The starting design is an antibody Fv with no reliably predicted position on its target, a bacterial XRE family transcriptional regulator (possibly a single domain of it). All structures and binding effects described here are computed, not measured.

Target: MWGLGKKRTKLGKFLDKHGRTQQELAKAAGVNKETVSKACSDPDYSPTVKTLSKLMKALRKLDSNVKAEDFFDI

Starting design: VH: QLQLQESGPGLVKPSETLTLTCTVSGGSVSKSDTLSVWIRQPPGKGLEWIGHIDSPRDTNYNPSLKSRVTVSVDTSKNQFSLKLNSVAATDTALYYCARLERIPGEGRRIIWGQGTLVTVSS VL: QSALTQPASVSGSPGQSITISCTGTSSNIGFVNLVSWYQQHPGKAPELMIYKVSKRPSGVSDRFSGSKSGNTASLTISGLQAEDEADYYCSSLDDDERYVFGGGTKLTVL

Predicted starting complex, target first:
């Protein structure tokens, strides 16, 4: 489910798969929505350790088996 | 290139406060995406994480030590510090500072200081 | 009460290969590829042997290799030598930004 001509990272595709918006993830993780937007569209984005921990806690509520390397090159 | 050097007392009396300082050279204590970390090793025992501070100054501490520990940064001296209150003999250990940093060509790895022995004794 | 479980000891003969395990949970070993291994000789500071699960720092012998499967990381030492006799620790960053260490493994070279 590609976003309408936009480049989607593995994270972007994961959110699309689970029917979740970037704003919903941003709220659930307690991170800035611009950060989530970048994580979903910029393949070169690499989160800080603090941001990674927040994102992964929220993402694991959707699928408890996901790992950071499924989404990011850290 | 990055180098860490611990400094502080080798002997502290029970119930006093231990203060150790880690001087960072070849890099900045304020660099984003880093953790400034304190670790210790009691004689004959394993490595124990004490706590750390990240570049926006959020701290995280070992729950067993949290009530007695403060980690802080002094950007003007390019240092980070450990304060451990109310020390007892069980706080005798080698104390290490460390940094988790992104290294060009290698990714993220931890860089250790040399360690300093602190003895708690009357 | 280490967050990561390592065997207390392992042994091998010169020339053999041995593997040291480091078992955690999906919240630490299974969380992110920031697993490190340290070698510590008596009276010396720990030395980084492996980082990011499988990477060797410059100067570390290719006899040392690392891997991870699920919630278990492994350090393999091939071609054992007498100087490999040491304590070995694993570490990981968990999903609460805590550094966690294994309890250590004493390697004896017979």
């Amino acid at each position: 489910m590609w976003g309408l001509g936009k480049k989607r990272t593995k994270l972007g595709k994961f959110l699309d798969k689970h029917g979740r918006t970037q704003q919903e993830l941003a709220k659930a993780a307690g991170v800035n929505k611009e950060t989530v937007s970048k994580a979903c569209s910029d393949p070169d984005y690499s989160p800080t350790v603090k941001t990674l921990s927040k994102l992964m806690k929220a993402l694991r509520k959707l699928d408890s088996n996901v790992k950071a390397e499924d989404f990011f090159d850290i | 290139q990055l180098q860490l050097q611990e400094s502080g007392p080798g002997l502290v009396k029970p119930s006093e406060t231990l203060t150790l300082t880690c001087t960072v050279s070849g890099g900045s204590v304020s660099k984003s995406d880093t953790l400034s970390v304190w670790i210790r090793q009691p004689p004959g025992k394993g490595l124990e994480w004490i706590g750390h501070i990240d570049s926006p100054r959020d701290t995280n501490y070992n729950p067993s030590l949290k009530s007695r520990v403060t980690v802080s940064v002094d950007t003007s001296k390019n240092q980070f510090s450990l304060k451990l209150n109310s020390v007892a003999a069980t706080d005798t250990a080698l104390y290490y500072c460390a940094r988790l940093e992104r290294i060009p060509g290698e990714g993220r790895r931890i860089i250790w200081g040399q360690g300093t022995l602190v003895t708690v004794s009357s | 009460q280490s967050a990561l479980t390592q065997p207390a000891s392992v042994s091998g003969s010169p020339g053999q290969s041995i593997t040291i395990s480091c078992t955690g949970t999906s919240s630490n070993i299974g969380f992110v590829n920031l697993v490190s291994w340290y070698q510590q000789h008596p009276g010396k500071a720990p030395e980084l042997m492996i980082y990011k699960v499988s990477k060797r720092p410059s100067g570390v012998s290719d006899r040392f290799s690392g891997s991870k499967s699920g919630n278990t990381a492994s350090l393999t030492i091939s071609g054992l030598q007498a100087e490999d006799e040491a304590d070995y620790y694993c570490s990981s960053l968990d999903d609460d930004e805590r550094y966690v260490f294994g309890g250590g493994t004493k390697l004896t070279v017979l």

HC and LC mark the binder's heavy and light chains. Numbering runs sequentially along each chain rather than following an antibody scheme. Each round modifies the best design so far and is compared with it.

Round 1. With no dependable contacts to go on, what comes of LC F31W in CDR-L1 together with LC L93S in CDR-L3?

Prediction: The calculation disfavors the pair, so the starting design stays. Placement remains uncertain, leaving no contacts to explain the result.

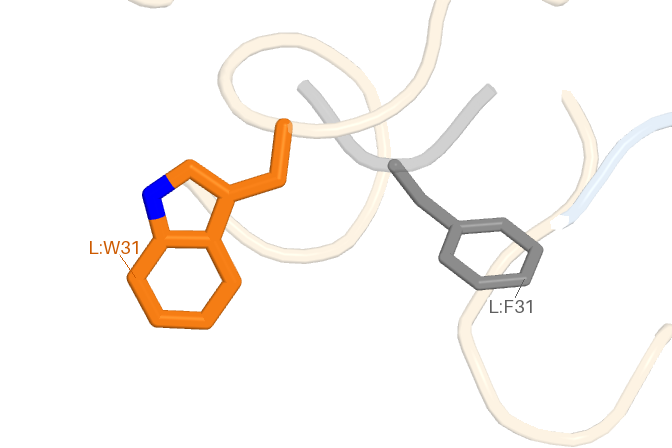
LC F31W, with the old binder overlaid on the new pose, shows the old side chain in gray and the new in orange, while target residues, blue elsewhere, are too distant to draw. Throughout, dashed lines are the polar contacts of just the one model drawn; the text goes by what most predictions agree on, which may be fewer bonds.

Round 2. LC E97 in CDR-L3 likewise has no assignable partner. What does LC E97L do?

Prediction: It is strongly favored and is carried forward. The binder now takes a defined position, with LC L97 against V49, K50 and S53 on a target helix. Leucine probably suits the valine and the lysine's hydrocarbon stem, where burying a charged glutamate would be costly.

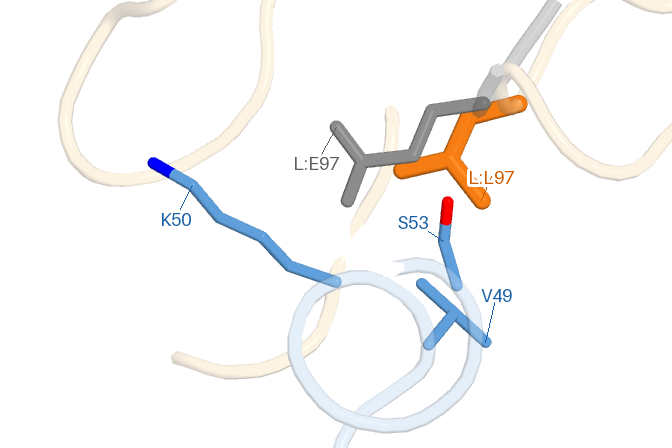
LC E97L is shown with target V49, K50 and S53.

Round 3. HC R108 in CDR-H3 hydrogen-bonds to the backbone of target P47 and rests on V49, while LC N33 in CDR-L1 lies against target E69. How do HC R108V and LC N33D fare?

Prediction: Together they are predicted to be very harmful, and the binder loses its defined position. Valine cannot make a side-chain hydrogen bond, and aspartate may repel target E69, but the two effects cannot be separated.

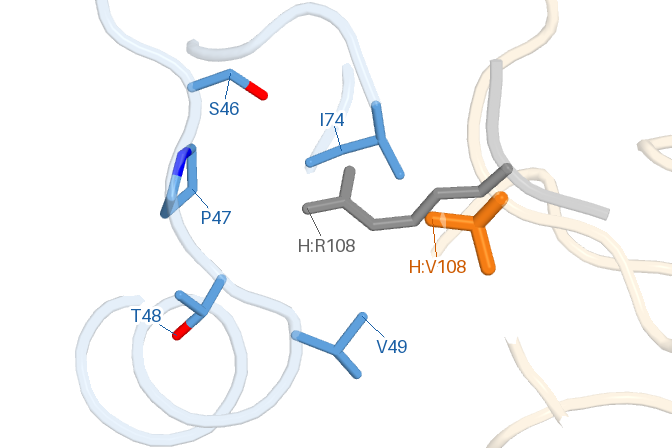
HC R108V is shown with target S46, P47, T48, V49 and I74.

Round 4. HC D33 in CDR-H1 touches target T48 and hydrogen-bonds to the V49 backbone. What if HC D33L accompanies HC R108E, which reverses the charge beside target P47 and V49?

Prediction: The calculation strongly disfavors this variant and cannot place it reliably. Either substitution could cost a hydrogen bond to the target's backbone.

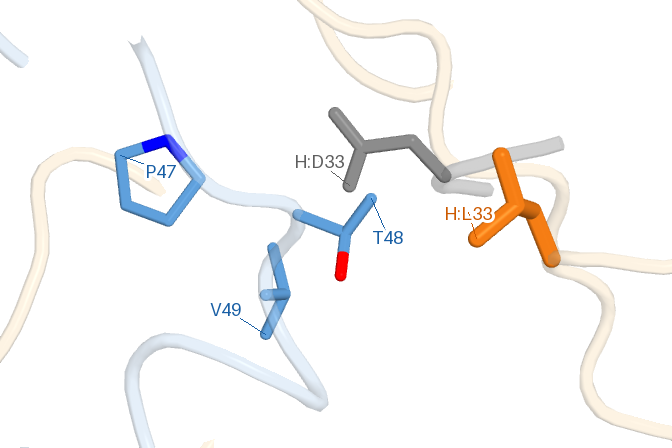
HC D33L appears beside target P47, T48 and V49.

Round 5. HC P56 in CDR-H2 has no lasting target contact, whereas LC V32 in CDR-L1 sits against target L52, A68 and I74. What follows from HC P56D with LC V32A?

Prediction: The pair is predicted to be helpful, and both substitutions are kept. HC D56 forms a salt bridge with target K50. LC A32 only grazes target A68, E69 and I74, and framework residue LC K68 loses its salt bridge to target E69. The new charge pair plausibly outweighs these losses, though neither substitution is tested alone.

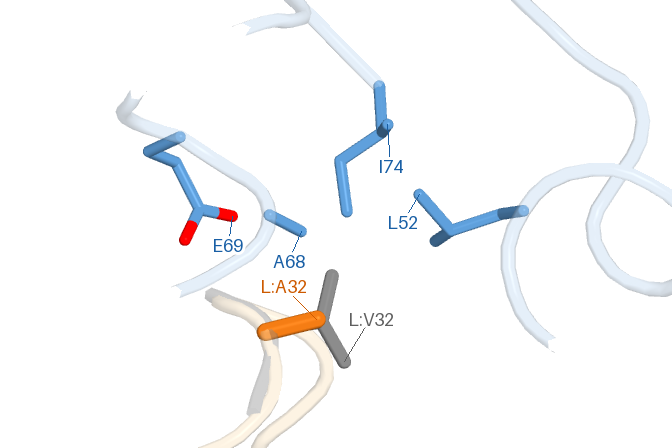
LC V32A is shown with target L52, A68, E69 and I74.

Round 6. HC R102 in CDR-H3 hydrogen-bonds to target S46. What is the effect of HC R102M?

Prediction: It is predicted to be harmless, but brings no gain and is not kept. Methionine finds no steady partner, while the bridge from LC K68 to target E69 returns. The bond to target S46 seems dispensable.

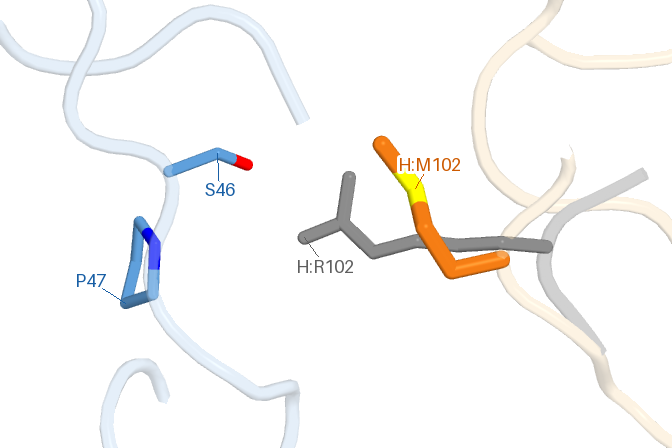
HC R102M appears beside target S46 and P47.

Round 7. HC D58 in CDR-H2 forms a salt bridge with target K50, and HC R108 still meets target P47 and V49. How does HC D58W with HC R108V compare?

Prediction: The combination is heavily disfavored. Tryptophan merely brushes target K50, and valine contacts target V49 and I74 without bonding to P47. Losing two polar links may be responsible, even though LC K68 regains target E69.

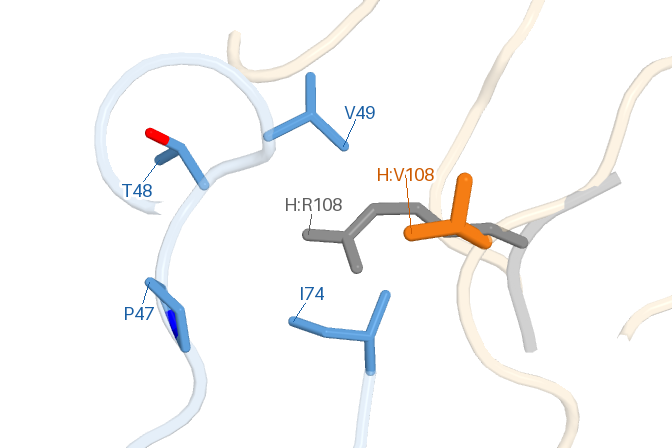
HC R108V is shown with target P47, T48, V49 and I74.

Round 8. HC L100 in CDR-H3 lightly touches target V49. What happens when HC L100V is paired with HC R108K, replacing the arginine at target P47 and V49?

Prediction: Although conservative, these substitutions are predicted to be very harmful together, and no dependable pose remains. Shorter side chains might alter the loop's support or reach, but the cause is unresolved.

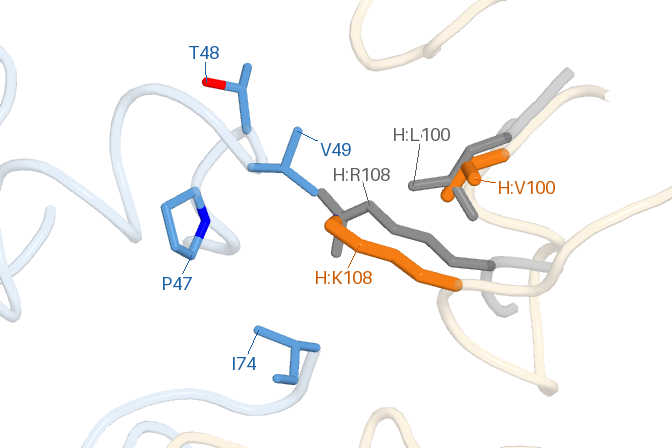
HC R108K and HC L100V appear with target P47, T48, V49 and I74.

Round 9. In CDR-L1, the backbone of LC S26 hydrogen-bonds to target R60. LC F31 lies on target L52 and M56 and bonds to A68, backbone to backbone. What do LC S26A and LC F31W change?

Prediction: The calculation is indifferent, and neither is kept. Both hydrogen bonds persist, presumably because they use the binder's backbone. Tryptophan retains the packing and adds target S53, while LC L93 loses contact with target V49.

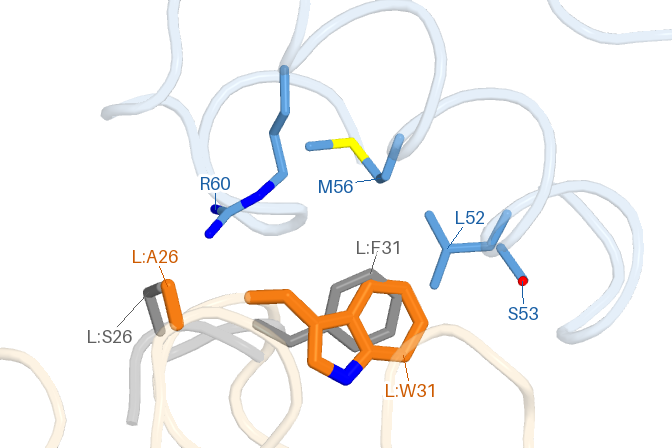
LC F31W and LC S26A appear with target L52, S53, M56 and R60.

Round 10. LC G30 in CDR-L1 also bonds to target R60 through its backbone. What results from LC G30E plus HC R108N, at the contact with target P47 and V49?

Prediction: The pair is strongly disfavored, and the binder's placement becomes uncertain. The LC loop may need glycine's flexibility, or asparagine may be too short for the HC contact.

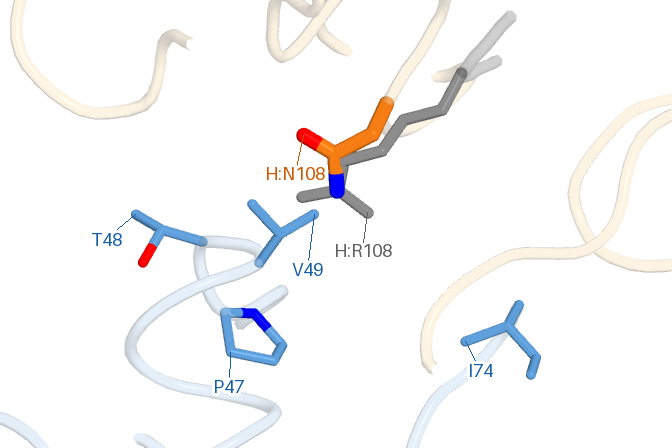
HC R108N is shown with target P47, T48, V49 and I74.

Round 11. LC D95 in CDR-L3 uses its backbone to hydrogen-bond to target S53. Does LC D95H matter?

Prediction: It is predicted to be harmless, with no advantage, so aspartate stays. Histidine keeps that bond and adds no contact of its own, which may explain the tie. Elsewhere, HC R108 bonds to the backbone of target I74 and LC K68 regains target E69.

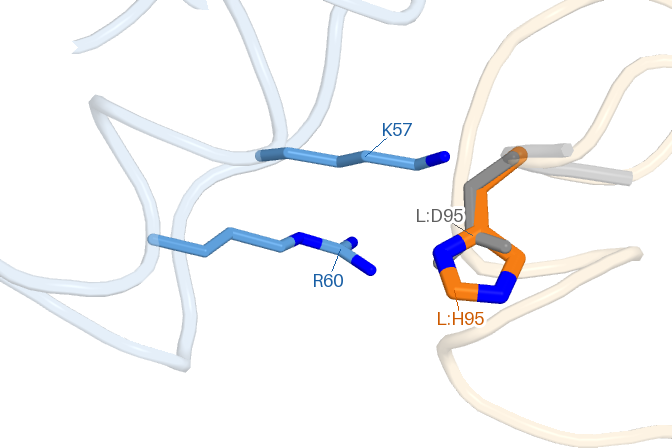
LC D95H appears beside target K57 and R60.

Round 12. LC N33 rests on target E69 and now bonds to it through its own backbone, while LC L97 meets target V49, K50 and S53. How do LC N33K and LC L97Y fare?

Prediction: The calculation strongly disfavors them and finds no trustworthy pose. Tyrosine may be too bulky for the leucine's place, although the lysine could equally be responsible.

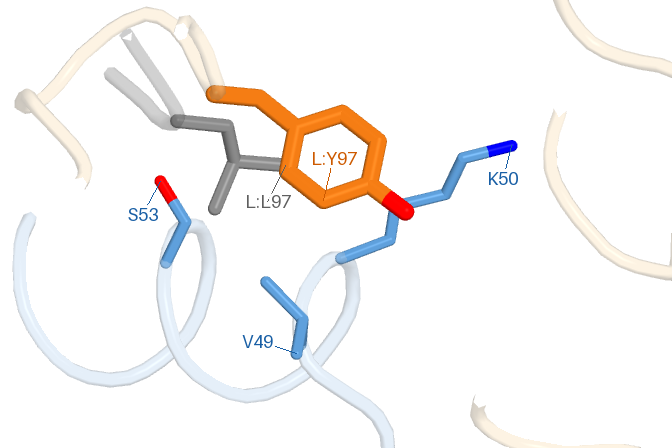
LC L97Y is shown with target V49, K50 and S53.

Round 13. What does HC D33L do alone, given that the aspartate touches target T48 and bonds to the V49 backbone?

Prediction: It is predicted to be very harmful, leaving the binder without a settled position. Aspartate probably accepts a hydrogen bond from an exposed backbone NH at the start of the target helix, which leucine cannot do. This substitution could therefore account for round 4 by itself.

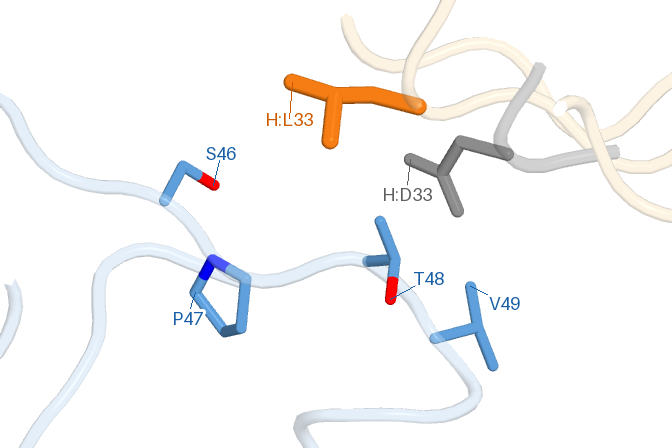
HC D33L appears with target S46, P47, T48 and V49.

Round 14. LC S26 reaches target R60 through its backbone. What comes of adding a methyl group with LC S26T?

Prediction: The substitution is neither favored nor disfavored, and serine stays. Threonine preserves the bond, as alanine does, suggesting that several small side chains serve equally well.

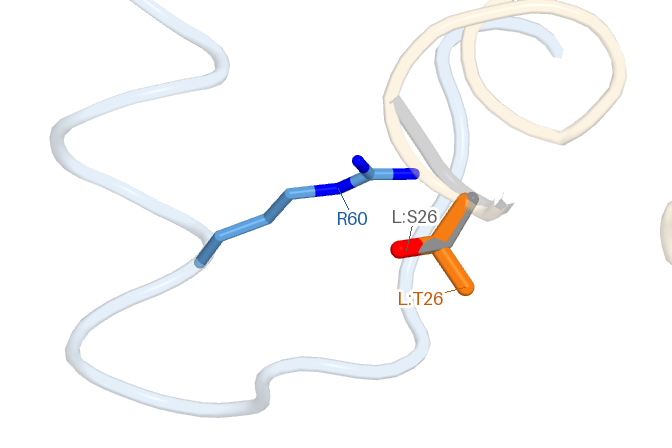
LC S26T is shown with target R60.

Round 15. LC N33 offers target E69 both packing and a backbone hydrogen bond. How does LC N33Y compare?

Prediction: Tyrosine is heavily disfavored. It still lies against target E69, and LC K68 recovers its salt bridge there, but the hydrogen bond disappears. The large ring may shift the loop, though these modest contact changes do not fully explain the penalty.

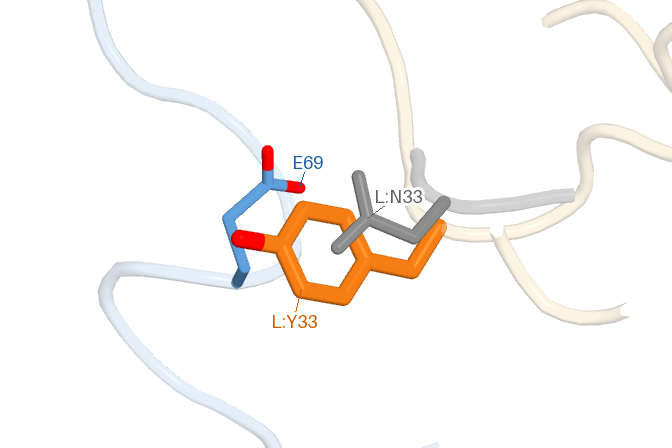
LC N33Y appears beside target E69.

Round 16. LC G30 has no side chain, and its backbone bonds to target R60. What does LC G30K bring?

Prediction: It is predicted to be very harmful. Lysine only skims target N65, and both LC positions 26 and 30 lose their bonds to target R60. LC F31 leaves target L52 and M56 for R60 and N65, while LC N33 picks up target I74. A side chain here apparently rearranges CDR-L1, which would also fit round 10.

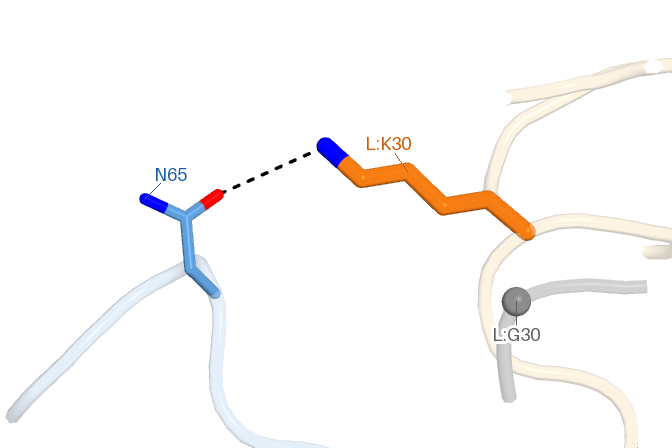
LC G30K is shown with target N65.

Round 17. LC D95 contacts the target only through its backbone bond to S53. What happens with LC D95I?

Prediction: The calculation favors it, and it is carried forward. Isoleucine keeps the bond and settles against target M56 and K57. LC K68 regains target E69, while LC N33 loses its hydrogen bond there. The added nonpolar packing is the likely benefit, since histidine also restores the salt bridge without any gain.

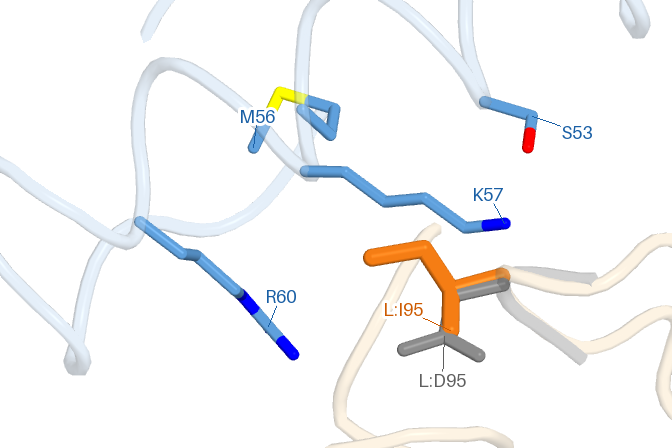
LC D95I appears with target S53, M56, K57 and R60.

Round 18. HC R108 bonds to the backbone of target P47 and leans on V49. What is the effect of HC R108Y alone?

Prediction: It is predicted to be harmless but no better, so arginine stays. Tyrosine bonds to the backbone of target V49 and contacts V49 and I74, while HC D33 loses its own bond to that backbone. HC R102 gains a bond to the target P47 backbone, LC L34 meets target V49, and LC K52 meets target I74. These exchanges seem to balance. Arginine is thus not indispensable, and its earlier replacements all come with a second substitution that clouds the blame.

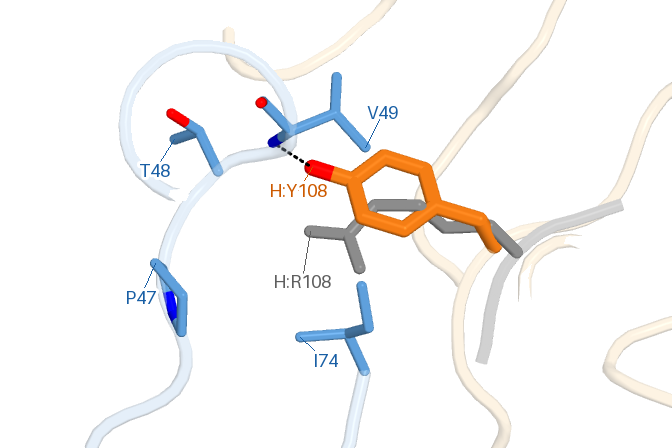
HC R108Y is shown with target P47, T48, V49 and I74.

The best design overall carries HC P56D, LC V32A, LC D95I and LC E97L. It is strongly favored over the start and has a confidently modelled interface.

Final design: VH: QLQLQESGPGLVKPSETLTLTCTVSGGSVSKSDTLSVWIRQPPGKGLEWIGHIDSDRDTNYNPSLKSRVTVSVDTSKNQFSLKLNSVAATDTALYYCARLERIPGEGRRIIWGQGTLVTVSS VL: QSALTQPASVSGSPGQSITISCTGTSSNIGFANLVSWYQQHPGKAPELMIYKVSKRPSGVSDRFSGSKSGNTASLTISGLQAEDEADYYCSSLDIDLRYVFGGGTKLTVL

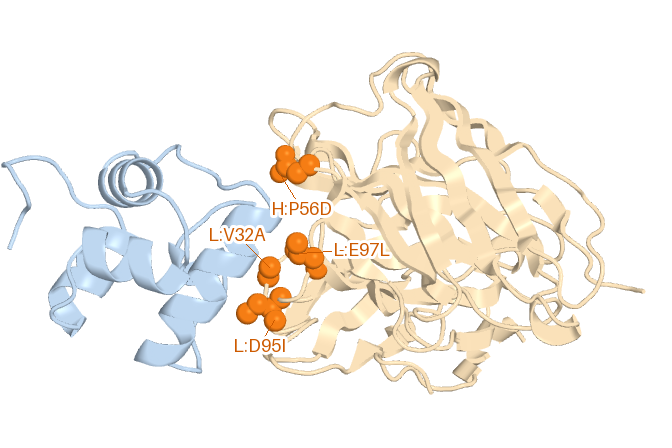
The final complex shows the target in pale blue and the binder in pale orange, with side chains that differ from the start as orange spheres.

Against this target, the predictions favor nonpolar side chains along the helix that begins at V49. Leucine at LC 97, on target V49, K50 and S53, gives the largest predicted gain, and isoleucine at LC 95 adds target M56 and K57. LC L93 and an aromatic ring at LC 31 extend this surface over target V49, L52 and M56.

Around it, the model places complementary charges. HC D54, D56 and D58 surround target K50, LC D96 pairs with target K57, and LC K52 and K68 pair with target D73 and E69, respectively. The backbone at target P47 and V49 appears to want hydrogen-bond partners, supplied by aspartate at HC 33 and arginine or tyrosine at HC 108. CDR-L1 fares best with glycine at LC 30 and asparagine at LC 33, whereas LC 26 and HC 102 tolerate the replacements tried.

The predictions argue against leucine at HC 33, glutamate at LC 97, lysine at LC 30 and tyrosine at LC 33. Bulky rings at HC 58 or LC 97 and shorter side chains at HC 108 also look risky, though that evidence comes only from paired substitutions.